# Designing a minibinder against SecB

The target was preprotein translocase subunit SecB from Parapedobacter koreensis.

Target sequence: MDLAEFALVNQQYKFTPPDEDKIDVGALVDQYEIDIDFSINTQDNIRFQVYVAIGVNKNGALPGYAISSEGVGFFDFSKAADISKKEKGEFLQFSGISICINQMRGIIATLTSNGPFGKYLLPSIDVNDLLSEKLKAISKGGAKSPKASKTSPKK

Starting binder: HNYSIKEIDEAIGKVLEAVAKGDKDSEAVKENIDMLDYVLDNQAEDLEFDTVLLIKLLINWYRQ

This is the structural model for those sequences.
């Protein structure tokens, strides 16, 4: 089972100059809030879409970059033997999401490579923390920011 | 043997309540997680995929 395709489906980018002339850019970008949400969708239990939404300082609370990106990874199990729903779920949640985040890391790095603060690289993301945060949002009725989604209703 | 959809939904709901409280330590939570783990091993093909994913999220939470 491999990533068959990855598509960027939404991209918002804004740069806001800082009020101060001399700033530590590295310290500033290290303070950026990183928001990540995902969803996993299928119509036939063979082909899956993993949607990932990433926000970097997306609300503009800090100067510099404000970025919102949404991408979708397409995963196809038609060449896999009798892989169960349990095994597909495990792959998609632990490997599929990470694969999509890594694609988005490259896209954001390219997006910012010509920006005034230079290339921004997403920090390392712990998938276990991401899964836990998603579950907490589900259990509390959406205490986190709404997940990015295509046109599907949220869970 | 096999659990009904109602029993599975009830177990999911009880674990979700524990997630909201941050409370892993009760024997009831462990029992419901053990039930849901059995469900994934033996009944996953009878469930909607979204339900399978939610059960996996619950188990992952419990085992951290």
């Amino acid at each position: 089972m491999d990533l068959a395709e990855f598509a960027l489906v939404n991209q918002q980018y804004k740069f806001t100059p800082p009020d101060e002339d001399k700033i530590d850019v590295g310290a500033l970008v290290d303070q950026y809030e990183i928001d990540i949400d995902f969803s996993i969708n299928t119509q036939d239990n063979i082909r899956f879409q993993v949607y990932v939404a990433i926000g970097v300082n997306k609300n503009g609370a800090l100067p510099g970059y404000a970025i919102s990106s949404e991408g979708v990874g397409f995963f196809d199990f038609s060449k896999a033997a009798d892989i169960s729903k349990k095994e597909k779920g495990e792959f998609l949640q632990f490997s599929g999401i990470s694969i999509c985040i890594n694609q988005m890391r490259g896209i954001i790095a390219t997006l910012t490579s010509n920006g005034p603060f230079g290339k921004y690289l997403l920090p390392s993301i712990d998938v276990n923390d991401l899964l836990s945060e998603k579950l907490k949002a589900i259990s509390k009725g959406g205490a986190k920011s709404p997940k990015a989604s295509k046109t599907s209703p949220k869970k | 043997h096999n659990y009904s959809i109602k029993e599975i939904d009830e177990a999911i709901g009880k674990v979700l309540e524990a997630v909201a409280k941050g409370d892993k330590d009760s024997e009831a939570v462990k029992e419901n997680i053990d039930m849901l783990d059995y469900v994934l091993d033996n009944q996953a093909e009878d469930l909607e995929f979204d339900t399978v994913l939610l059960i996996k999220l619950l188990i992952n939470w419990y085992r951290q």

All structures were computer models, and all effects on binding were predicted from them rather than measured.

## The binder's third helix

In trial 1, the L57Q mutant looked, in prediction, like a large step backward. The binder's Leu57, in helix 3, had rested against the target's Leu131 and Leu135, whereas glutamine kept only Leu131. Placing a polar amide beside these leucines, with no new hydrogen bond in return, was probably costly. The starting design remained the current lead.

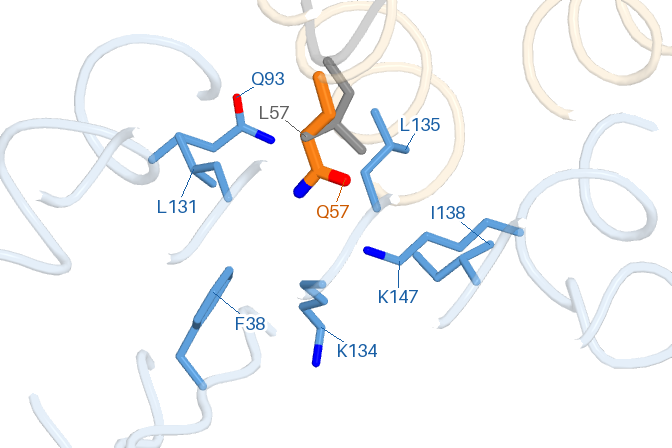
L57Q near the target's Leu131 and Leu135, with the old side chain gray, the new one orange and target residues blue. Only one of the repeated predictions is pictured each time, with dashes for its possible hydrogen bonds; only those that persist from model to model count as bonds in the text.

In trial 2, the set A44N+L57I+L58D was predicted to underperform the current lead by far. Ala44, in binder helix 2, had grazed the target's Lys85 and Lys86, while binder Leu57 and Leu58 both met the target's Leu135. The variant could not be placed reliably. A charged aspartate beside leucine was a plausible problem, but no single change could be blamed.

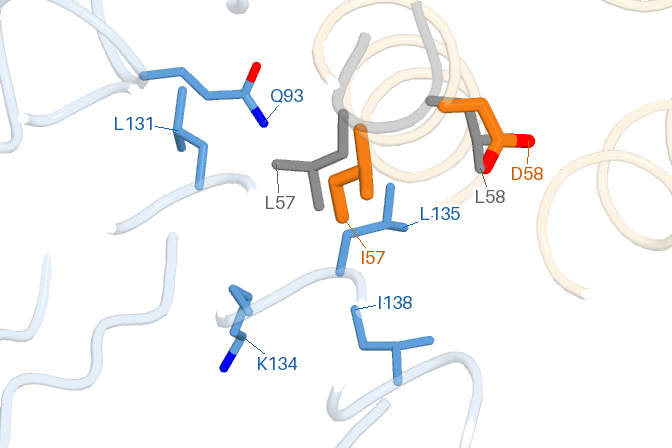
L57I+L58D laid onto the earlier design's pose, near the target's Leu131, Leu135 and Ile138.

## The flanking helices and the target's tail

The binder carrying A20K, in trial 3, was predicted to bind better than the current lead. Ala20, in binder helix 1, had only brushed the target's Ser139 and Lys140. Lysine lay against Ser139, so its greater reach may have helped. Binder Ile5 also picked up Ala148, Ser149 and Lys150 in the target's C-terminal tail. A20K was carried forward.

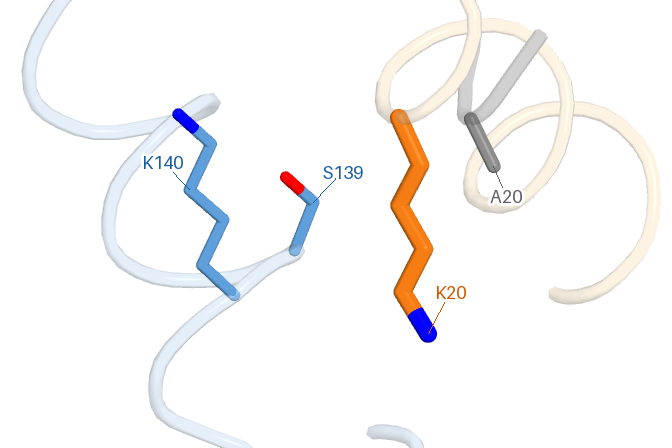
A20K beside the target's Ser139 and Lys140.

In trial 4, the E45L mutant looked like a predicted setback. Glu45, in binder helix 2, had lain against the target's Lys85 and shared hydrogen bonds with it, including one to its backbone. Leucine, whose side chain cannot hydrogen-bond, hardly reached Lys85, and some tail contacts also disappeared. This suggested a need for a polar group here.

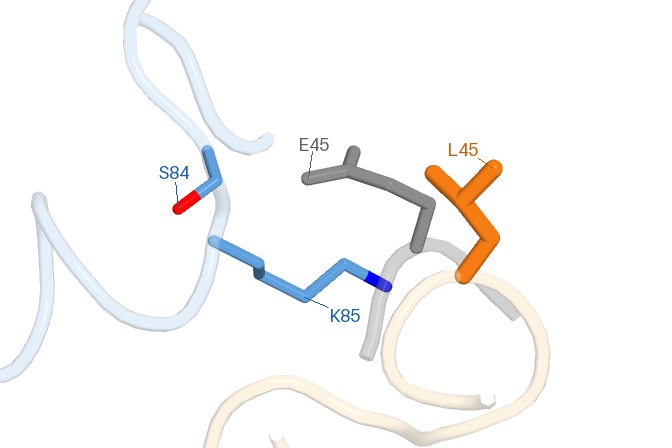
E45L beside the target's Ser84 and Lys85.

Trial 5 brought D9Y, predicted to fall far below the current lead. Asp9, in binder helix 1, had touched the target's Lys147 and hydrogen-bonded to the backbone of Ala148. Tyrosine found no lasting partner, and binder Ile5 lost the tail too. The bulky ring may have suited this spot poorly, though the contacts alone did not establish why the penalty was so large.

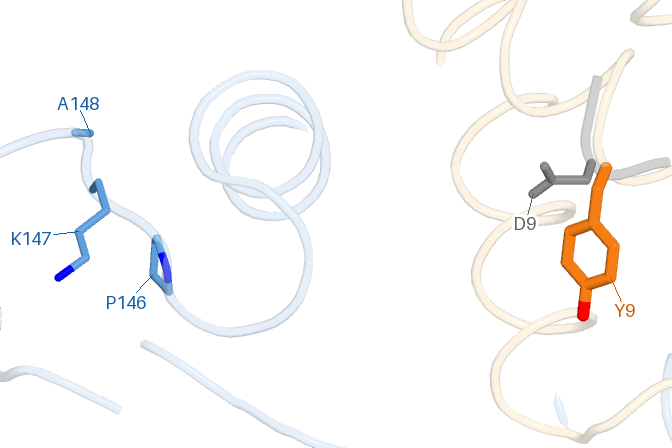
D9Y near the target's Pro146, Lys147 and Ala148.

The binder carrying L58M, in trial 6, outperformed the current lead in predicted binding. Both side chains, in helix 3, rested on the target's Leu135, and flexible, nonpolar methionine may have fitted it more comfortably. Binder Val19 also gained the target's Lys136, and tail contacts were reshuffled, so the cause was uncertain. L58M joined A20K in the current lead.

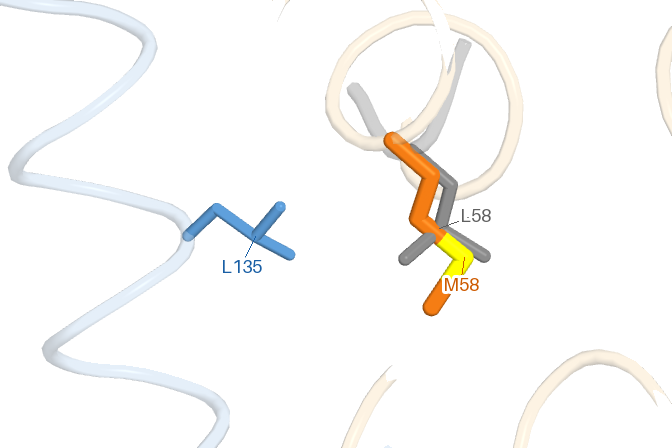
L58M beside the target's Leu135.

In trial 7, the modelled D9E mutant looked like a wash. Binder Asp9 had contacted the target's Lys147 and Ala148, whereas the longer glutamate merely skimmed Ala148 and lost the hydrogen bond to its backbone. That bond was apparently dispensable, so its loss was unlikely to explain the tyrosine result. The current lead kept Asp9.

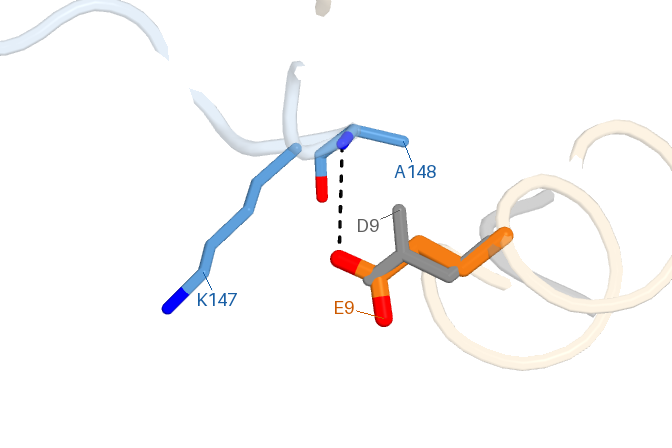
D9E near the target's Lys147 and Ala148.

## Around the target's Lys85 and Lys86

Trial 8 introduced A44V, which was predicted to match the current lead. Where binder Ala44 had grazed the target's Lys85, valine pressed against both Lys85 and Lys86. However, neighboring binder Glu45 lost part of its hold on Lys85. The gain and loss may have cancelled, and the change was not kept.

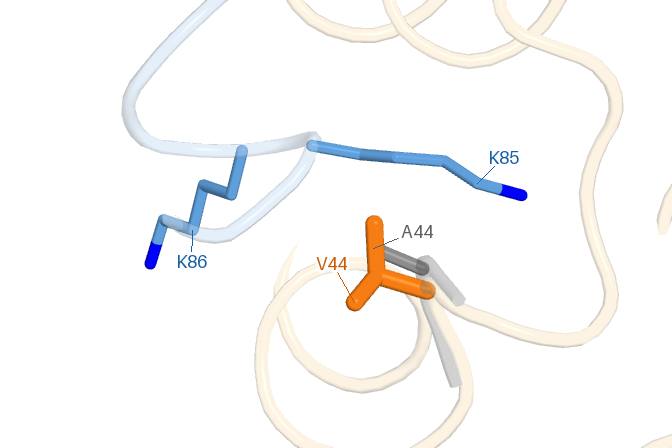
A44V beside the target's Lys85 and Lys86.

The binder carrying D41E, in trial 9, was expected to bind about as well as the current lead. Asp41, in binder helix 2, had formed a salt bridge with the target's Lys86. Glutamate preserved it and added packing against that lysine, while some tail hydrogen bonds vanished. Either acid seemed acceptable, and Asp41 stayed.

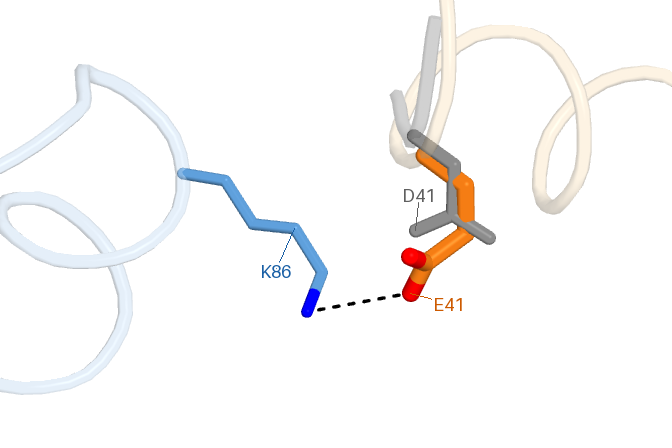
D41E beside the target's Lys86.

In trial 10, the L40I mutant looked like a draw in the predictions. Leu40, in binder helix 2, had scarcely met the target's Lys86. Isoleucine made firmer contact, while binder Ile5 and Ile8 lost tail contacts. Rearranging a nonpolar side chain here brought no net benefit, and Leu40 stayed.

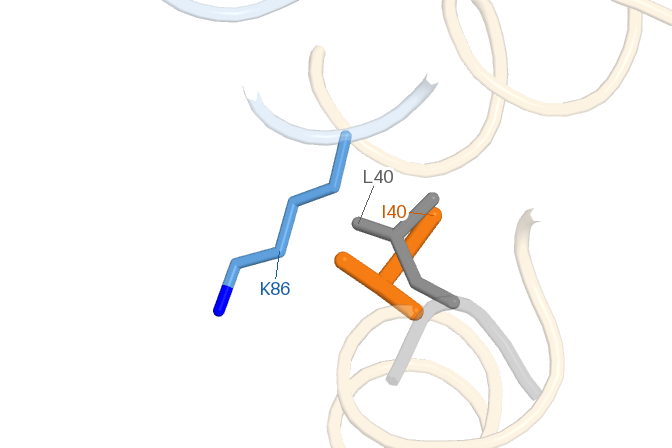
L40I beside the target's Lys86.

In trial 11, the set I8Y+E48A+F49A was predicted to underperform the current lead severely. Binder Ile8, in helix 1, and Glu48, in a loop, had touched the target's tail. Phe49, in binder helix 3, had nestled among the target's Thr42, Phe48, Lys85, Lys88, Gly89 and Leu92. No dependable binding arrangement emerged. Removing so well surrounded a ring was the likeliest cause, although it was never tested alone.

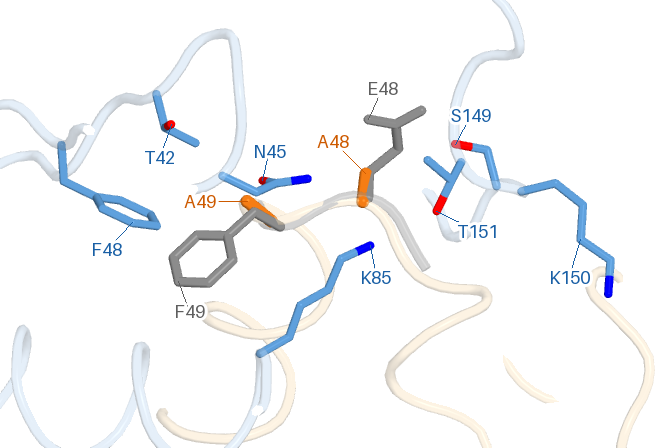
E48A+F49A laid onto the earlier design's pose, near the target's Thr42, Phe48, Lys85 and Ser149.

The binder carrying I5M+A44G+K56Q, in trial 12, was predicted to bind better than the current lead. Methionine gave up the tail contacts of binder Ile5, and glycine grazed the target's Lys85 as alanine had. In binder helix 3, Lys56 had formed a salt bridge with the target's Glu90. Glutamine kept its contact with target Gly89 but traded the bridge for hydrogen bonds to Gln93 and the backbone of Lys86.

Binder Leu53 and Asn60 also gained the target's Gly89 and Phe94, respectively, while binder Ile8 and Asp9 lost tail contacts. An amide can both donate and accept hydrogen bonds, which may have suited this polar patch, but the credit belonged to the set. All three changes were carried forward.

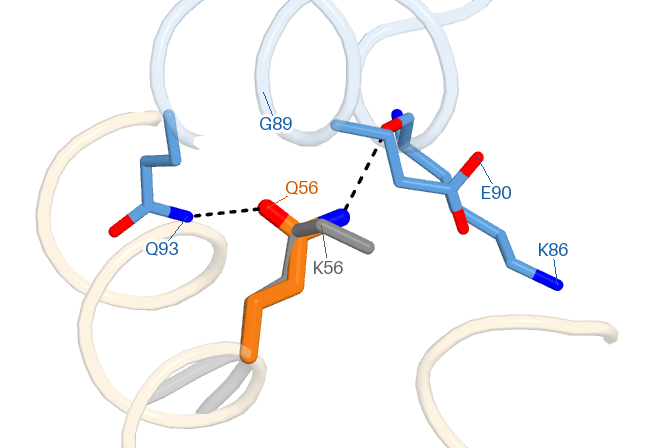
K56Q among the target's Lys86, Gly89, Glu90 and Gln93.

In trial 13, the L40M mutant looked like a predicted tie. Methionine lay against the target's Lys86, which binder Leu40 had only brushed, but binder Leu53 lost the target's Gly89. As with isoleucine, closer contact with this lysine seemed to add little, and Leu40 remained.

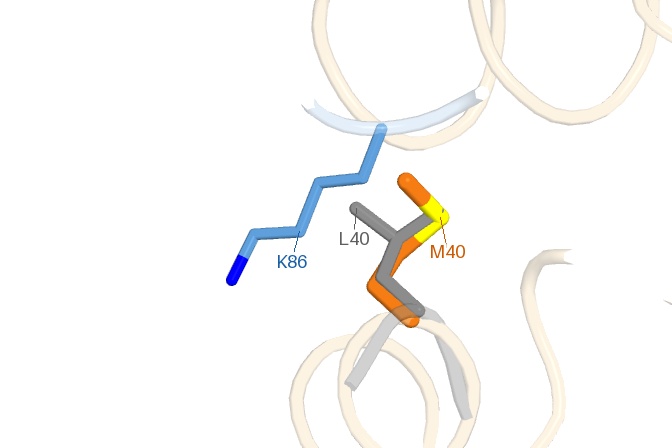
L40M beside the target's Lys86.

Trial 14 made the change D41M, computed to stand level with the current lead. Uncharged methionine gave up the salt bridge from binder Asp41 to the target's Lys86 and hardly touched that residue. Salt bridges exposed to water often contribute little, which may have been the case here. The current lead was unchanged.

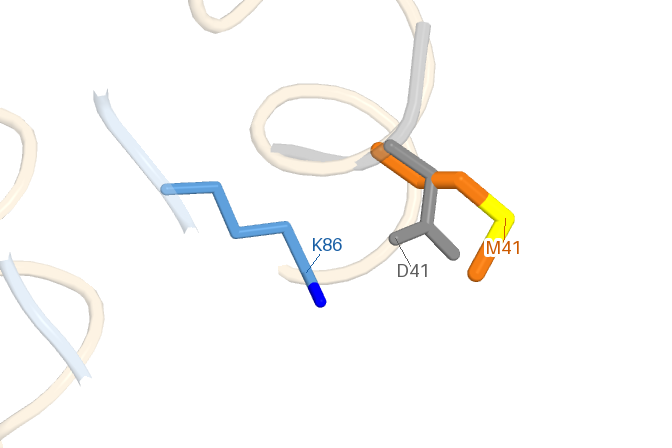
D41M beside the target's Lys86.

## Across the two helical patches of the target

The binder carrying D41G+L54W+N60W, in trial 15, underperformed the current lead in predicted binding. Glycine lost the bridge to the target's Lys86. In binder helix 3, Trp54 met the target's Ile138 as leucine had. Trp60 kept asparagine's contacts with target Phe94 and Leu131, still hydrogen-bonded to Asn128, and added Ser132. However, binder Met58 lost the target's Leu135, and binder Val19 lost Lys136. The large rings may have displaced their neighbors, or glycine may have loosened helix 2.

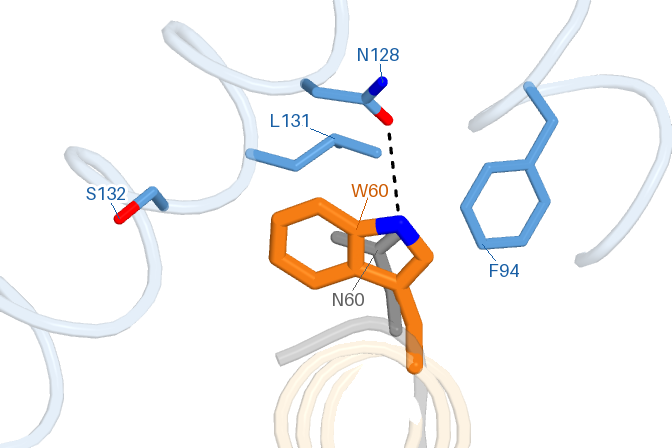
N60W among the target's Phe94, Asn128, Leu131 and Ser132.

In trial 16, the E45D mutant looked neutral in the models and was not adopted. Aspartate no longer packed against the target's Lys85, but kept binder Glu45's hydrogen bonds to it and its contact with Ser84. Together with the leucine result, this suggested that hydrogen bonding mattered more than side-chain length.

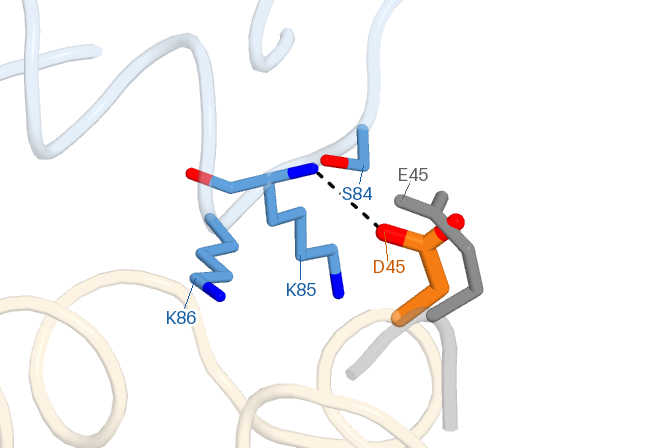
E45D near the target's Ser84, Lys85 and Lys86.

In trial 17, the set L16M+L40Y+L53M was predicted to fall short of the current lead. In binder helix 1, Met16 added the target's Leu135 to leucine's contact with Ser139. Tyr40 went beyond leucine's light touch on target Lys86, packing against it and hydrogen-bonding to Glu90. In binder helix 3, Met53 kept the target's Ile40 and Gln93 but lost Gly89, while binder Leu54 lost Ile138. A poorer fit along helix 3 may have outweighed the additions, though the changes were not separated.

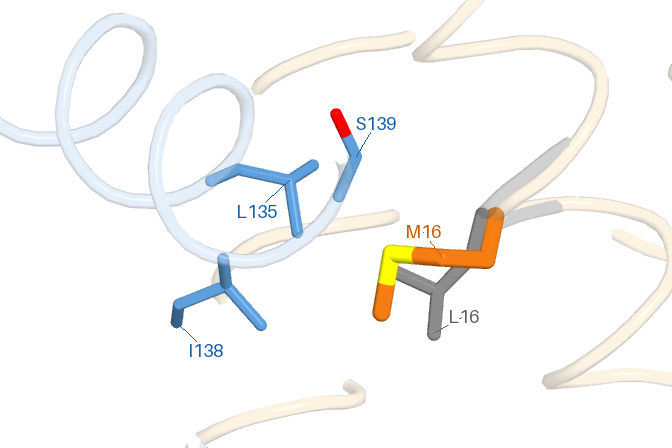
L16M near the target's Leu135, Ile138 and Ser139.

The binder carrying L57Q, in trial 18, was predicted to match the current lead in binding. As in trial 1, glutamine kept the target's Leu131 and lost Leu135. This time it also hydrogen-bonded to target Gln93, while binder Asn60 and Gln64 gained hydrogen bonds to the target's Ser132 and Asp129, respectively. These may have repaid the lost packing, suggesting that the cost of a change depended on the surrounding design. Leu57 was retained.

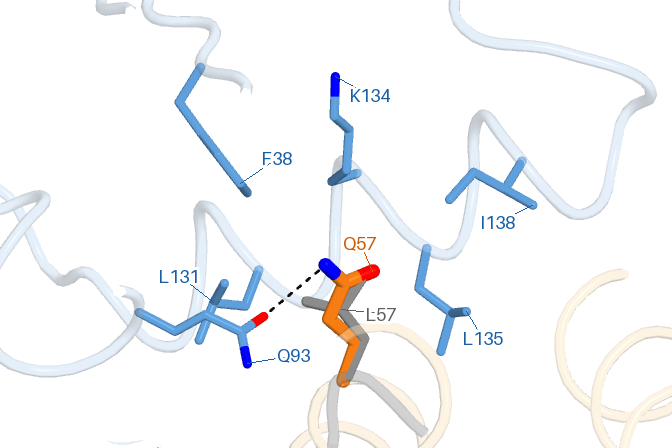
L57Q near the target's Gln93, Leu131 and Leu135.

In trial 19, the L47Y+W61R+Q64N mutant looked like a step backward in predicted binding. In the binder's loop, Tyr47 kept leucine's backbone hydrogen bond to the target's Lys85 and reached Ala148 and Lys150 in the tail. In binder helix 3, Arg61 still met target Leu135, but put a charged group where tryptophan had offered an aromatic surface. The shorter Asn64 lost glutamine's contact with target Asn128, and binder Asn60 lost its hold on Asn128 and Leu131. The new tail contacts apparently could not offset these losses.

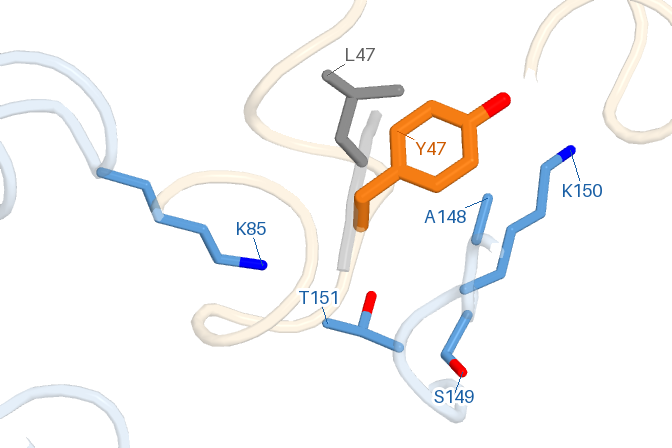
L47Y near the target's Lys85, Ala148 and Lys150.

## What the target asked of a binder

The best design came from trial 12 and carried I5M+A20K+A44G+K56Q+L58M. It was predicted to bind far better than the starting design, with a confidently modelled interface.

Final binder: HNYSMKEIDEAIGKVLEAVKKGDKDSEAVKENIDMLDYVLDNQGEDLEFDTVLLIQLMINWYRQ

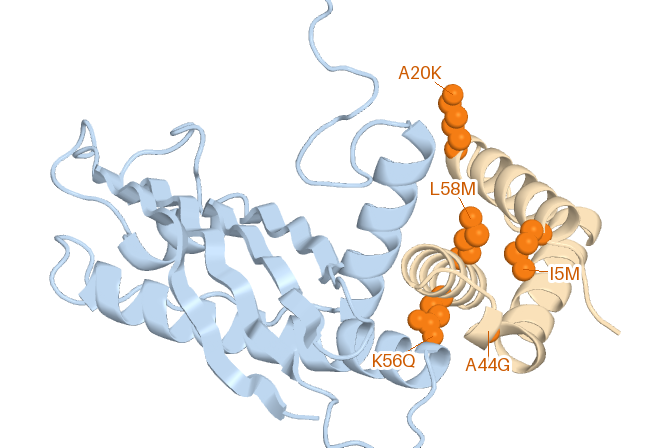
The whole final complex, with the target pale blue, the binder pale orange and side chains that differ from the start as orange spheres.

The predictions favored a largely nonpolar face on binder helix 3. Phe49 lay against the target's Phe48 and Leu92, Leu53 against Ile40 and Gly89, and Leu54 against Ile138. Binder Leu57, Met58 and Trp61 gathered around the target's Leu135, joined by Val19 from helix 1, with Lys20 reaching target Ser139 nearby. Of these choices, Lys20 and Met58 each gave a predicted gain alone, whereas support for the aromatic rings came from contacts and combined changes.

Polar side chains were favored where they found hydrogen-bond partners: an acid at binder position 45 for the target's Lys85 and, less certainly, Gln56 for target Gln93 and the Lys86 backbone, and Asn60 for target Asn128. Binder positions 40, 41 and 44 tolerated several side chains, and contacts with the target's tail were an unreliable guide to improvement.

The models argued against leucine at binder position 45, tyrosine at 9, and a polar residue at 57 without compensating hydrogen bonds. More tentatively, they discouraged removing the ring at 49, placing charges at 58 or 61, and crowding 54 and 60 with tryptophans.